The starting design is an antibody Fv set against SsrA-binding protein, with VH lying mainly over the target's loops and VL over its strands.

Target sequence: MRIADNKKAIFNYHIEERFEAGMVLEGWEVKSVREGKVQLTDGYVVIRGGELFIIGCQINPLGTASTHVRPDSVRTKKLLMHKDEIRRLVGKVEQKGFTLVPLNMHWKAGKVKCEIGLAKGKGEHDKRDTIKDREGKREVERAMKSRSR

Starting design: VH: EVQLQESGPSLVKPSQTLSLTCSVTGDSITDDSWSWIRKFPGNKLEYMGYINYDGNTVYHPSLKSRISITRDTSKNQYYLQLNSVTTEDTATYYCASKRGDVWGAGTTVTVSS VL: DIVLTQSPATLSVTPGDSVSLSCRASQSVDLNLHWYQQKSHESPRLLIKYADIRESGIPSRFSGSGSGTDFTLSINSVETEDFGMYFCQQSHQNPYTFGGGTKLEIK

Here is the predicted structure of the unmutated complex.
């Protein structure tokens, strides 16, 4: 079910709200996602022309460059969300200090989905407290995931 | 807090191999991608290459024949090896996260006889 | 290789001035353009990522703009701590490349 997590998101940001979006992937990207060749920690979500995009999401091609396509491992990828919800996000992002970050990628009904966080940055001492808490939360989250999934 | 620290020789003779170590604390090196970047005299920066979270590497094409970036996950370290150095490899070498948000202090390496 | 050309090479200002630093790419890098500050004897410090996203902990007087080939770093009301070198860097294609830098110095 889970494909990748953005471990840096909790470290760098306070997450105010979460949203789910579909992802538009090329065929080679879907193959790479099945093999877990994804990294989200460099990723950000932007709104352009009333649509959502993820930038900096790295999907590494499998060892075959034989497709006659030049894979771009960090190409900008379109996210799919209902227009009403995108409009609501536009209003929230226009508030000072908010940004959109990918939190995870996961499978849902055979399709790749991305959870997006409405985020506000942390100061340096907040990051130190988060480091201490992150180790504890990882242990709890692993235990809870093994029970419920 | 994530911290990076370079270590290795400050002086290397021409034709020898430059070997540097980056020690990473506060994060697991398998959870991120890690870079080597160097700054030449005259303030020119060069992105030498990086090792991805999955262990695959990407190198600057001009260095590909003599560069190697590796890691040791049990020590939480990654490494630069640059073969057949010349005086033109004299630079300050940095390890950094691929995102660029965390950098080591840098280590100056002089290549001279 | 994607060449990043920064201008001006040197920018002399008085604290309190507002300035703009230019970075031009030889081909489109989309939004994959980042700005660093480097002071003497220090490591580079990430200021702006992906053209206009300020890194956490960076003062709001720093902002970025642009896409494609033309990018600007703006510093509103320069402070004495802002003097030093500024580099742009692209992560659109390998090899990743840096600009030649702009030196921001006191007038």
């Amino acid at each position: 079910m889970r494909i990748a997590d953005n471990k840096k998101a909790i470290f760098n940001y306070h997450i105010e709200e979460r949203f789910e979006a579909g992802m538009v992937l090329e065929g080679w990207e879907v193959k790479s996602v099945r093999e877990g060749k994804v990294q989200l920690t460099d990723g950000y979500v932007v709104i352009r022309g009333g649509e959502l995009f993820i930038i900096g999401c790295q999907i590494n091609p499998l060892g075959t460059a034989s497709t006659h396509v030049r894979p771009d491992s960090v190409r900008t990828k379109k996210l799919l969300m209902h227009k009403d919800e995108i409009r609501r996000l536009v209003g929230k992002v226009e508030q000072k200090g908010f940004t959109l970050v990918p939190l995870n990628m996961h499978w849902k009904a055979g399709k790749v989905k991305c959870e997006i966080g409405l985020a506000k940055g942390k100061g340096e001492h907040d990051k130190r407290d988060t480091i201490k808490d992150r180790e504890g939360k990882r242990e709890v989250e692993r235990a809870m995931k093994s029970r419920s999934r | 807090e994530v911290q990076l620290q370079e270590s290795g020789p400050s002086l290397v003779k021409p034709s020898q191999t430059l070997s540097l170590t980056c020690s990473v604390t506060g994060d697991s090196i398998t959870d991120d991608s890690w870079s080597w970047i160097r700054k030449f005299p005259g303030n020119k920066l060069e992105y030498m290459g990086y090792i991805n979270y999955d262990g695959n590497t990407v190198y600057h094409p001009s260095l590909k024949s003599r560069i190697s970036i590796t890691r040791d996950t049990s020590k939480n370290q990654y490494y630069l090896q640059l073969n057949s150095v010349t005086t033109e490899d004299t630079a300050t070498y940095y390890c950094a996260s691929k995102r660029g948000d965390v950098w080591g202090a840098g280590t100056t390496v002089t290549v001279s006889s | 290789d994607i060449v990043l050309t920064q201008s001006p090479a040197t920018l002399s200002v008085t604290p309190g001035d507002s300035v703009s630093l230019s970075c031009r790419a030889s081909q489109s890098v989309d939004l994959n353009l980042h700005w660093y500050q480097q002071k003497s004897h220090e490591s580079p410090r990430l200021l702006i990522k992906y053209a206009d996203i300020r890194e956490s902990g960076i003062p709001s007087r720093f902002s970025g703009s642009g896409s494609g080939t033309d990018f600007t770093l703006s510093i509103n009301s320069v402070e004495t701590e802002d003097f030093g070198m500024y580099f742009c860097q692209q992560s659109h294609q390998n090899p990743y490349t840096f600009g030649g830098g702009t030196k921001l110095e006191i007038k």

Numbering runs sequentially along each chain. Binder residues are marked VH or VL, and unmarked ones belong to the target. VH D27, VH D31, VH D54 and VH R99 form salt bridges with K8, K7, K37 and D42 respectively, while VH Y53 lies along the loop from K37 to Q39. VL K49, VL Y50 and VL I53 gather around Y44, and VL L31 rests against R48.

Nothing here is measured in a lab: every structure and every effect is computed. Each round alters the best design so far, called the reference, and is compared with it.

## Round 1: VH Y53F/VL N32F

Is binding predicted to be lost with VH Y53F/VL N32F? No, it gains greatly, and this design becomes the reference. In CDR-H2, VH Y53 hydrogen-bonds to N60 and the backbone of K37 and V38. Phenylalanine gives up those bonds but nestles against K37, V38, Q39, Q58 and N60. In CDR-L1, VL N32 has no lasting contact, whereas VL F32 reaches V74.

The pose shifts, VL D30 gains a salt bridge with R48, and VH D32 is no longer close to the like-charged D42. Broader nonpolar contact may help, but neither change can be credited alone.

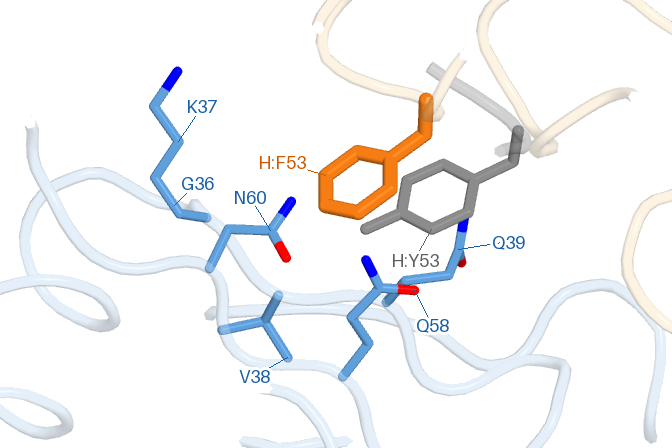
VH Y53F near K37, V38, Q39, Q58 and N60, with the old side chain gray, the new one orange and target residues blue. These views use one predicted model apiece and draw its polar contacts as dashes; only those that persist from model to model count as bonds in the text.

## Round 2: VH N56D

Does VH N56D compromise predicted binding relative to the reference? No, it roughly matches it, and the reference stands. The CDR-H2 asparagine has no consistent partner and aspartate only grazes P61, so the added charge seems to matter little.

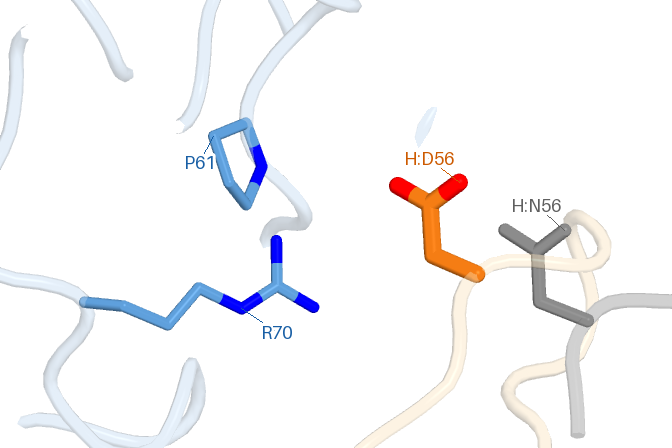
VH N56D beside P61 and R70.

## Round 3: VL L31I

What is the expected effect of VL L31I on binding? It should weaken sharply, so leucine stays. VL L31, in CDR-L1, rests against R48 and I55, but the variant cannot be placed reliably on the target. Isoleucine is just as hydrophobic and branches nearer the backbone, which suggests that shape matters here.

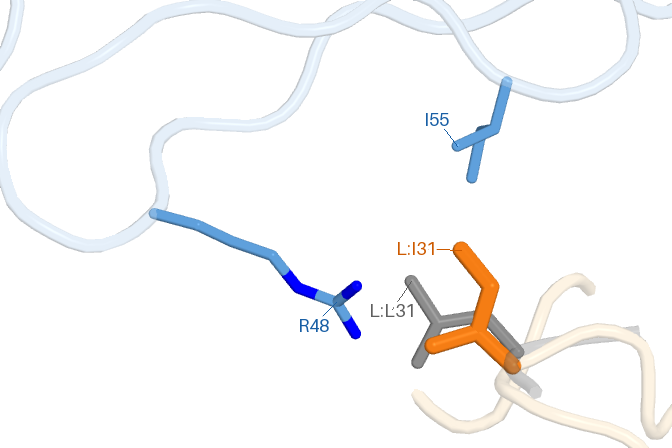
VL L31I laid onto the earlier design's pose, beside R48 and I55.

## Round 4: VH F53Q

Is modelled binding lost with VH F53Q? Yes, it declines steeply, and the change is dropped. The ring's contacts with the K37 loop, Q58 and N60 give way to an uncertain pose. A flexible, polar amide is probably a poor substitute for that broad nonpolar face.

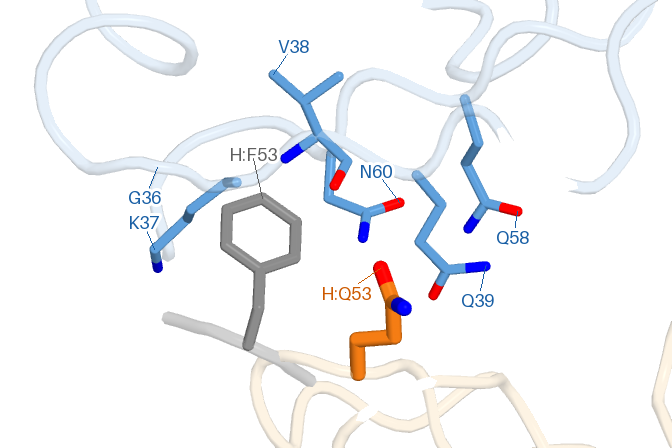
VH F53Q among K37, V38, Q39, Q58 and N60.

## Round 5: VL Y50K

Does VL Y50K compromise predicted binding? Yes, severely, so tyrosine remains. This CDR-L2 residue covers Y44, I55 and G56 and hydrogen-bonds to the backbone of D42. With lysine, no dependable complex emerges, plausibly because a charged chain replaces the ring on a largely nonpolar patch.

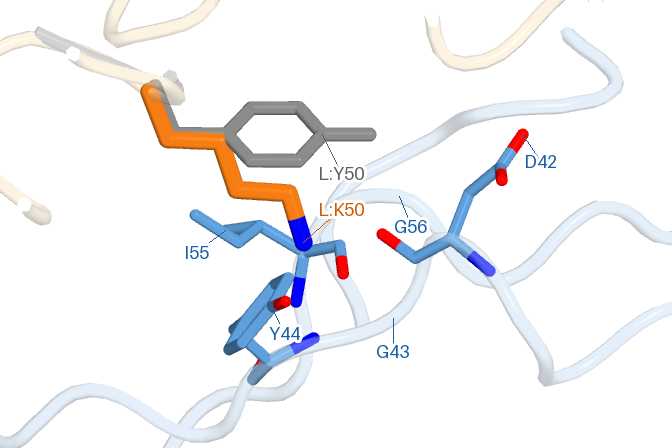
VL Y50K laid onto the earlier design's pose, near D42, Y44, I55 and G56.

## Round 6: VL L31D

How is VL L31D expected to affect binding? It should diminish it greatly, and the reference holds. Aspartate might seem a natural partner for R48, yet leucine's contacts with R48 and I55 are traded for an unresolved pose. Taken with round 3, this suggests the site needs both leucine's shape and its nonpolar surface.

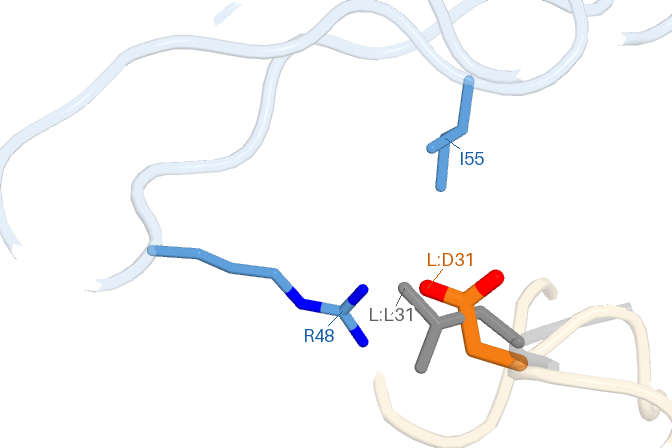
VL L31D laid onto the earlier design's pose, beside R48 and I55.

## Round 7: VH D32Q/VL Y50N

Is binding predicted to be lost with VH D32Q/VL Y50N? Yes, it falls a long way, and neither change is kept. In the reference, VH D32 of CDR-H1 only brushes Q39 and T41, while VL Y50 covers Y44, I55 and G56. The variant has no trustworthy placement. Losing the ring would fit round 5, but the two effects cannot be separated.

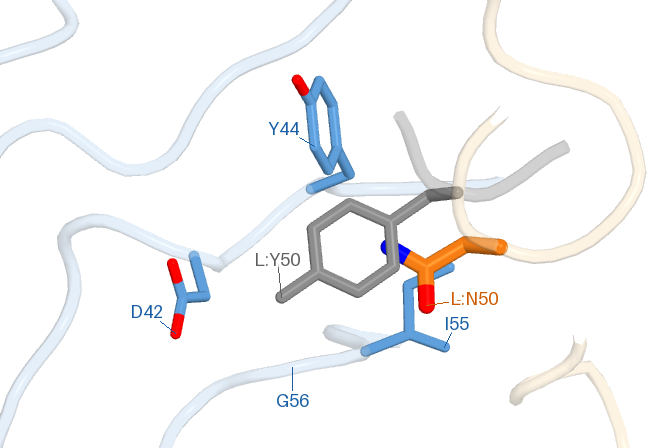
VL Y50N near D42, Y44, I55 and G56.

## Round 8: VH F53L

Does VH F53L compromise modelled binding relative to the reference? No, it is about level, and phenylalanine stays. Leucine retains only Q39 among the ring's partners. As the pose shifts, VH V2 meets F11 and VL D30 hydrogen-bonds to T76, while the hydrogen bonds from VH D31 to Q39 and VH R99 to T41 disappear and VH D32 nears D42 again. A sizeable aliphatic side chain appears workable, perhaps because new contacts offset the losses.

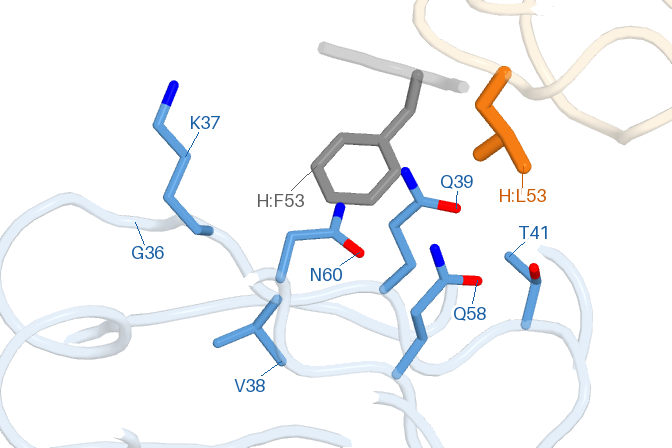
VH F53L near K37, V38, Q39, T41, Q58 and N60.

## Round 9: VH F53I/VL L31D

What effect on binding is expected from VH F53I/VL L31D? A large drop, so both are discarded. The changes replace the ring on the K37 loop and the leucine on R48 and I55, leaving the pose undetermined. VL L31D does similar harm alone, so this says little about isoleucine at VH 53.

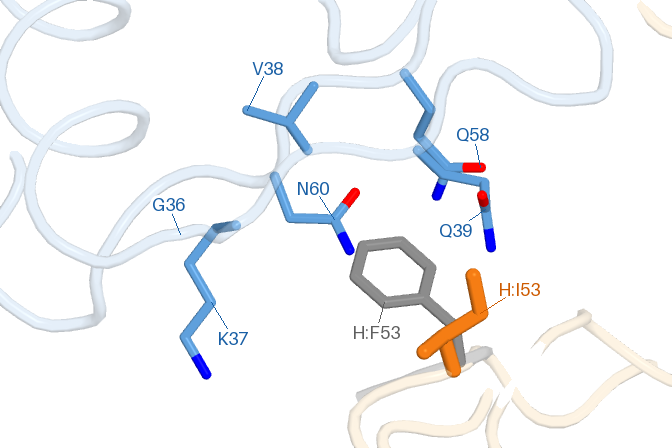
VH F53I laid onto the earlier design's pose, among K37, V38, Q39, Q58 and N60.

## Round 10: VH D32R/VH K98H

Is computed binding lost with VH D32R/VH K98H? Yes, it declines heavily, and the reference is unchanged. Beforehand, VH D32 skims Q39 and T41, and VH K98 in CDR-H3 hydrogen-bonds to Q58. Afterwards there is no reliable pose to inspect. The charge reversal, histidine's shorter reach or both could be responsible.

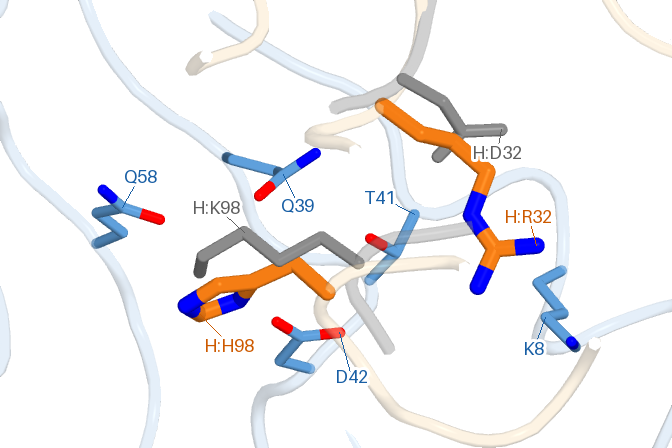
VH D32R/VH K98H with K8, Q39, T41, D42 and Q58.

## Round 11: VH D54E

Does VH D54E compromise predicted binding? Yes, by a wide margin, so aspartate is retained. VH D54, in CDR-H2, hydrogen-bonds to N60, while the glutamate variant finds no convincing fit. Since the charge is the same, the extra methylene may misplace the carboxylate or disturb the loop.

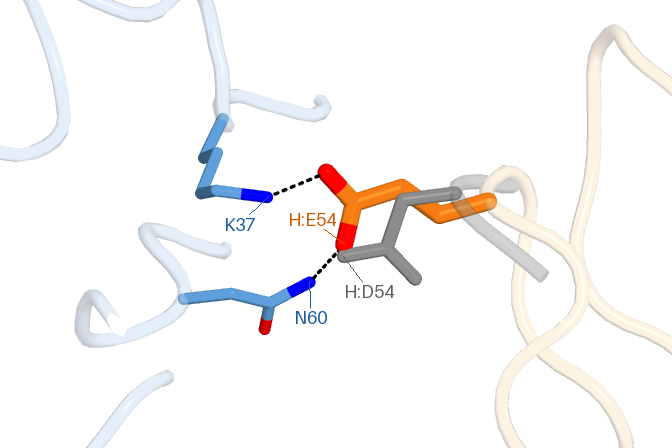
VH D54E beside K37 and N60.

## Round 12: VH F53T

What should be expected of binding with VH F53T? It should be much weaker, and the change is set aside. The placement becomes doubtful, and threonine is probably too small and polar to span the K37 loop, Q58 and N60 as the ring does. Given the results for leucine and glutamine, nonpolar bulk seems more important than aromaticity.

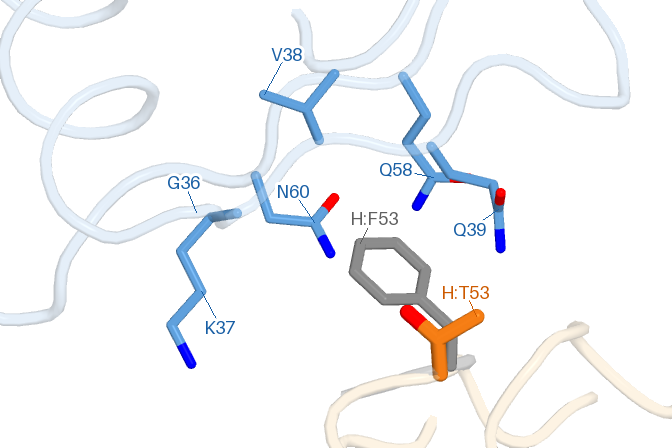
VH F53T laid onto the earlier design's pose, among K37, V38, Q39, Q58 and N60.

## Round 13: VH D32E

Is binding predicted to be lost with VH D32E? No, it gains, and this becomes the reference. Aspartate makes only glancing contact with Q39 and T41, whereas glutamate hydrogen-bonds to T41. Here the extra methylene seems to bring the carboxylate within reach of a partner.

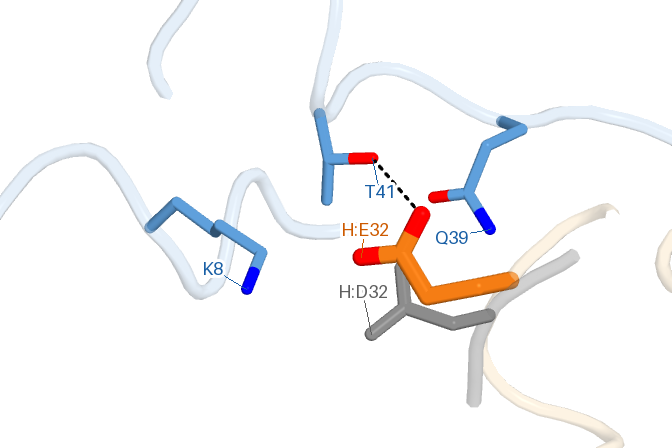
VH D32E near K8, Q39 and T41.

## Round 14: VL E55M

Does VL E55M compromise modelled binding relative to the reference? No, it improves it, and the change is carried forward. The CDR-L2 glutamate hardly meets Y44, but methionine settles against it, and a flexible nonpolar chain likely suits that ring better than a charge does. The pose also shifts: VH D27 gains a salt bridge with K8, VH D54 loses one with K37, and VL L31 loses contact with V46.

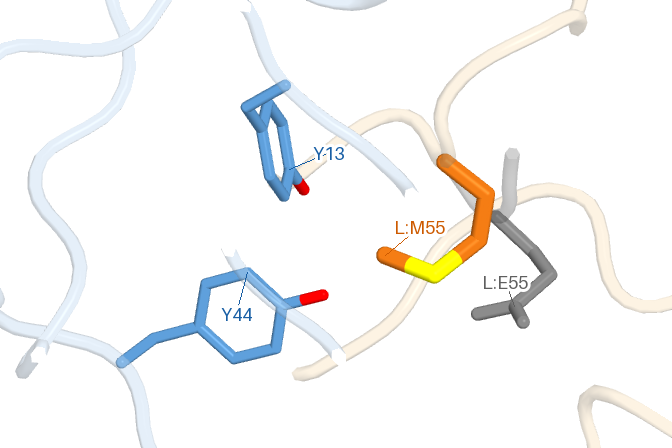
VL E55M beside Y13 and Y44.

## Round 15: VL I53M

What is VL I53M expected to do to binding? It should diminish it, so isoleucine stays. Both side chains lie against Y44 from CDR-L2, but with methionine the pose moves and VL L31 parts from I55. The stiffer isoleucine may hold VL in better register with the strands.

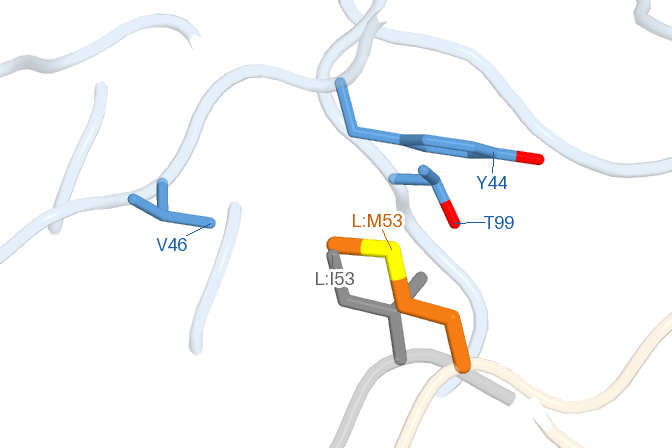
VL I53M near Y44, V46 and T99.

## Round 16: VH E32H

Is computed binding lost with VH E32H? Yes, it declines, and glutamate is kept. VH E32 lies against T41 and hydrogen-bonds to it, while histidine only skirts Q39 and T41. The salt bridge between VH D27 and K8 also goes. Like the earlier aspartate, histidine seems unable to engage T41 as glutamate does.

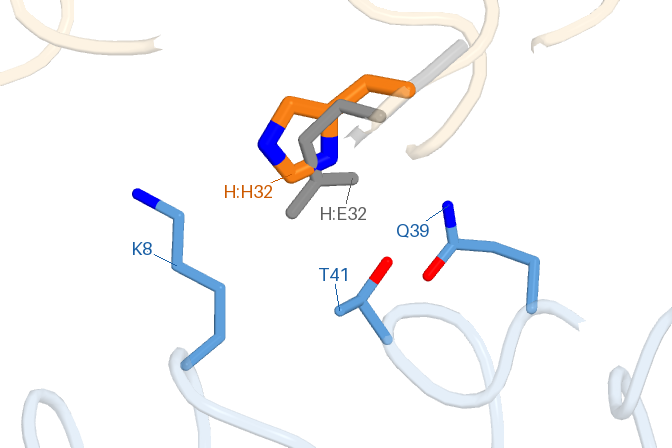
VH E32H near K8, Q39 and T41.

## Round 17: VL P95K

Does VL P95K compromise predicted binding relative to the reference? No, it is an improvement, and it is adopted. Neither residue keeps contact with the target, so the effect looks indirect. VL Q93 now meets D72, and VL N94 and VH K98 gain hydrogen bonds to Q58 as VH N52 loses its own. Removing proline may let CDR-L3 settle differently, though the contacts show no role for lysine itself.

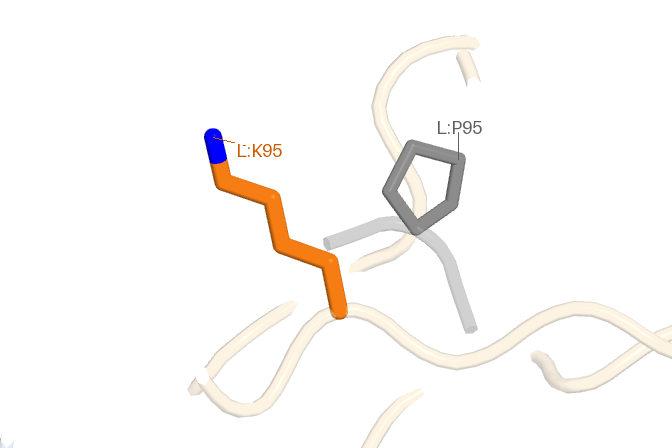
VL P95K, with the old binder laid onto the new pose and no target residue close enough to draw.

## What this target wants

The best design overall comes from round 17 and carries VH D32E/Y53F and VL N32F/E55M/P95K. It is predicted to bind far better than the start, with a confidently modelled interface.

Final design: VH: EVQLQESGPSLVKPSQTLSLTCSVTGDSITDESWSWIRKFPGNKLEYMGYINFDGNTVYHPSLKSRISITRDTSKNQYYLQLNSVTTEDTATYYCASKRGDVWGAGTTVTVSS VL: DIVLTQSPATLSVTPGDSVSLSCRASQSVDLFLHWYQQKSHESPRLLIKYADIRMSGIPSRFSGSGSGTDFTLSINSVETEDFGMYFCQQSHQNKYTFGGGTKLEIK

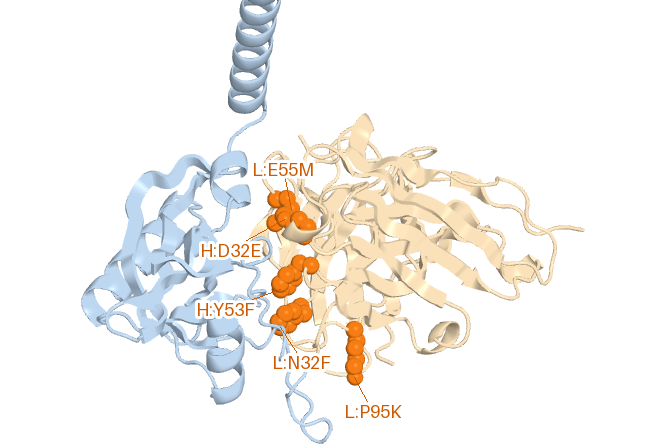
The final complex, with the target pale blue, the binder pale orange and side chains that differ from the start as orange spheres.

On the strands, the predictions favor nonpolar cover: VL Y50 over Y44, I55 and G56, VL I53 and VL M55 against Y44, and VL L31 against R48 and I55. VL F32 adds contact with I55 and V74, though it is never tested alone.

On the loops, they favor a large nonpolar residue at VH 53, either phenylalanine or leucine, and acids of particular lengths: glutamate at VH 32 for T41 and aspartate at VH 54 for N60. VH K98 and VL N94 hydrogen-bond to Q58, and lysine is preferred to proline at VL 95.

The predictions argue against glutamine or threonine at VH 53, histidine at VH 32, and lysine or aspartate in place of VL Y50 or VL L31 respectively. Conservative swaps also need care, since VL L31I, VL I53M and VH D54E all weaken modelled binding.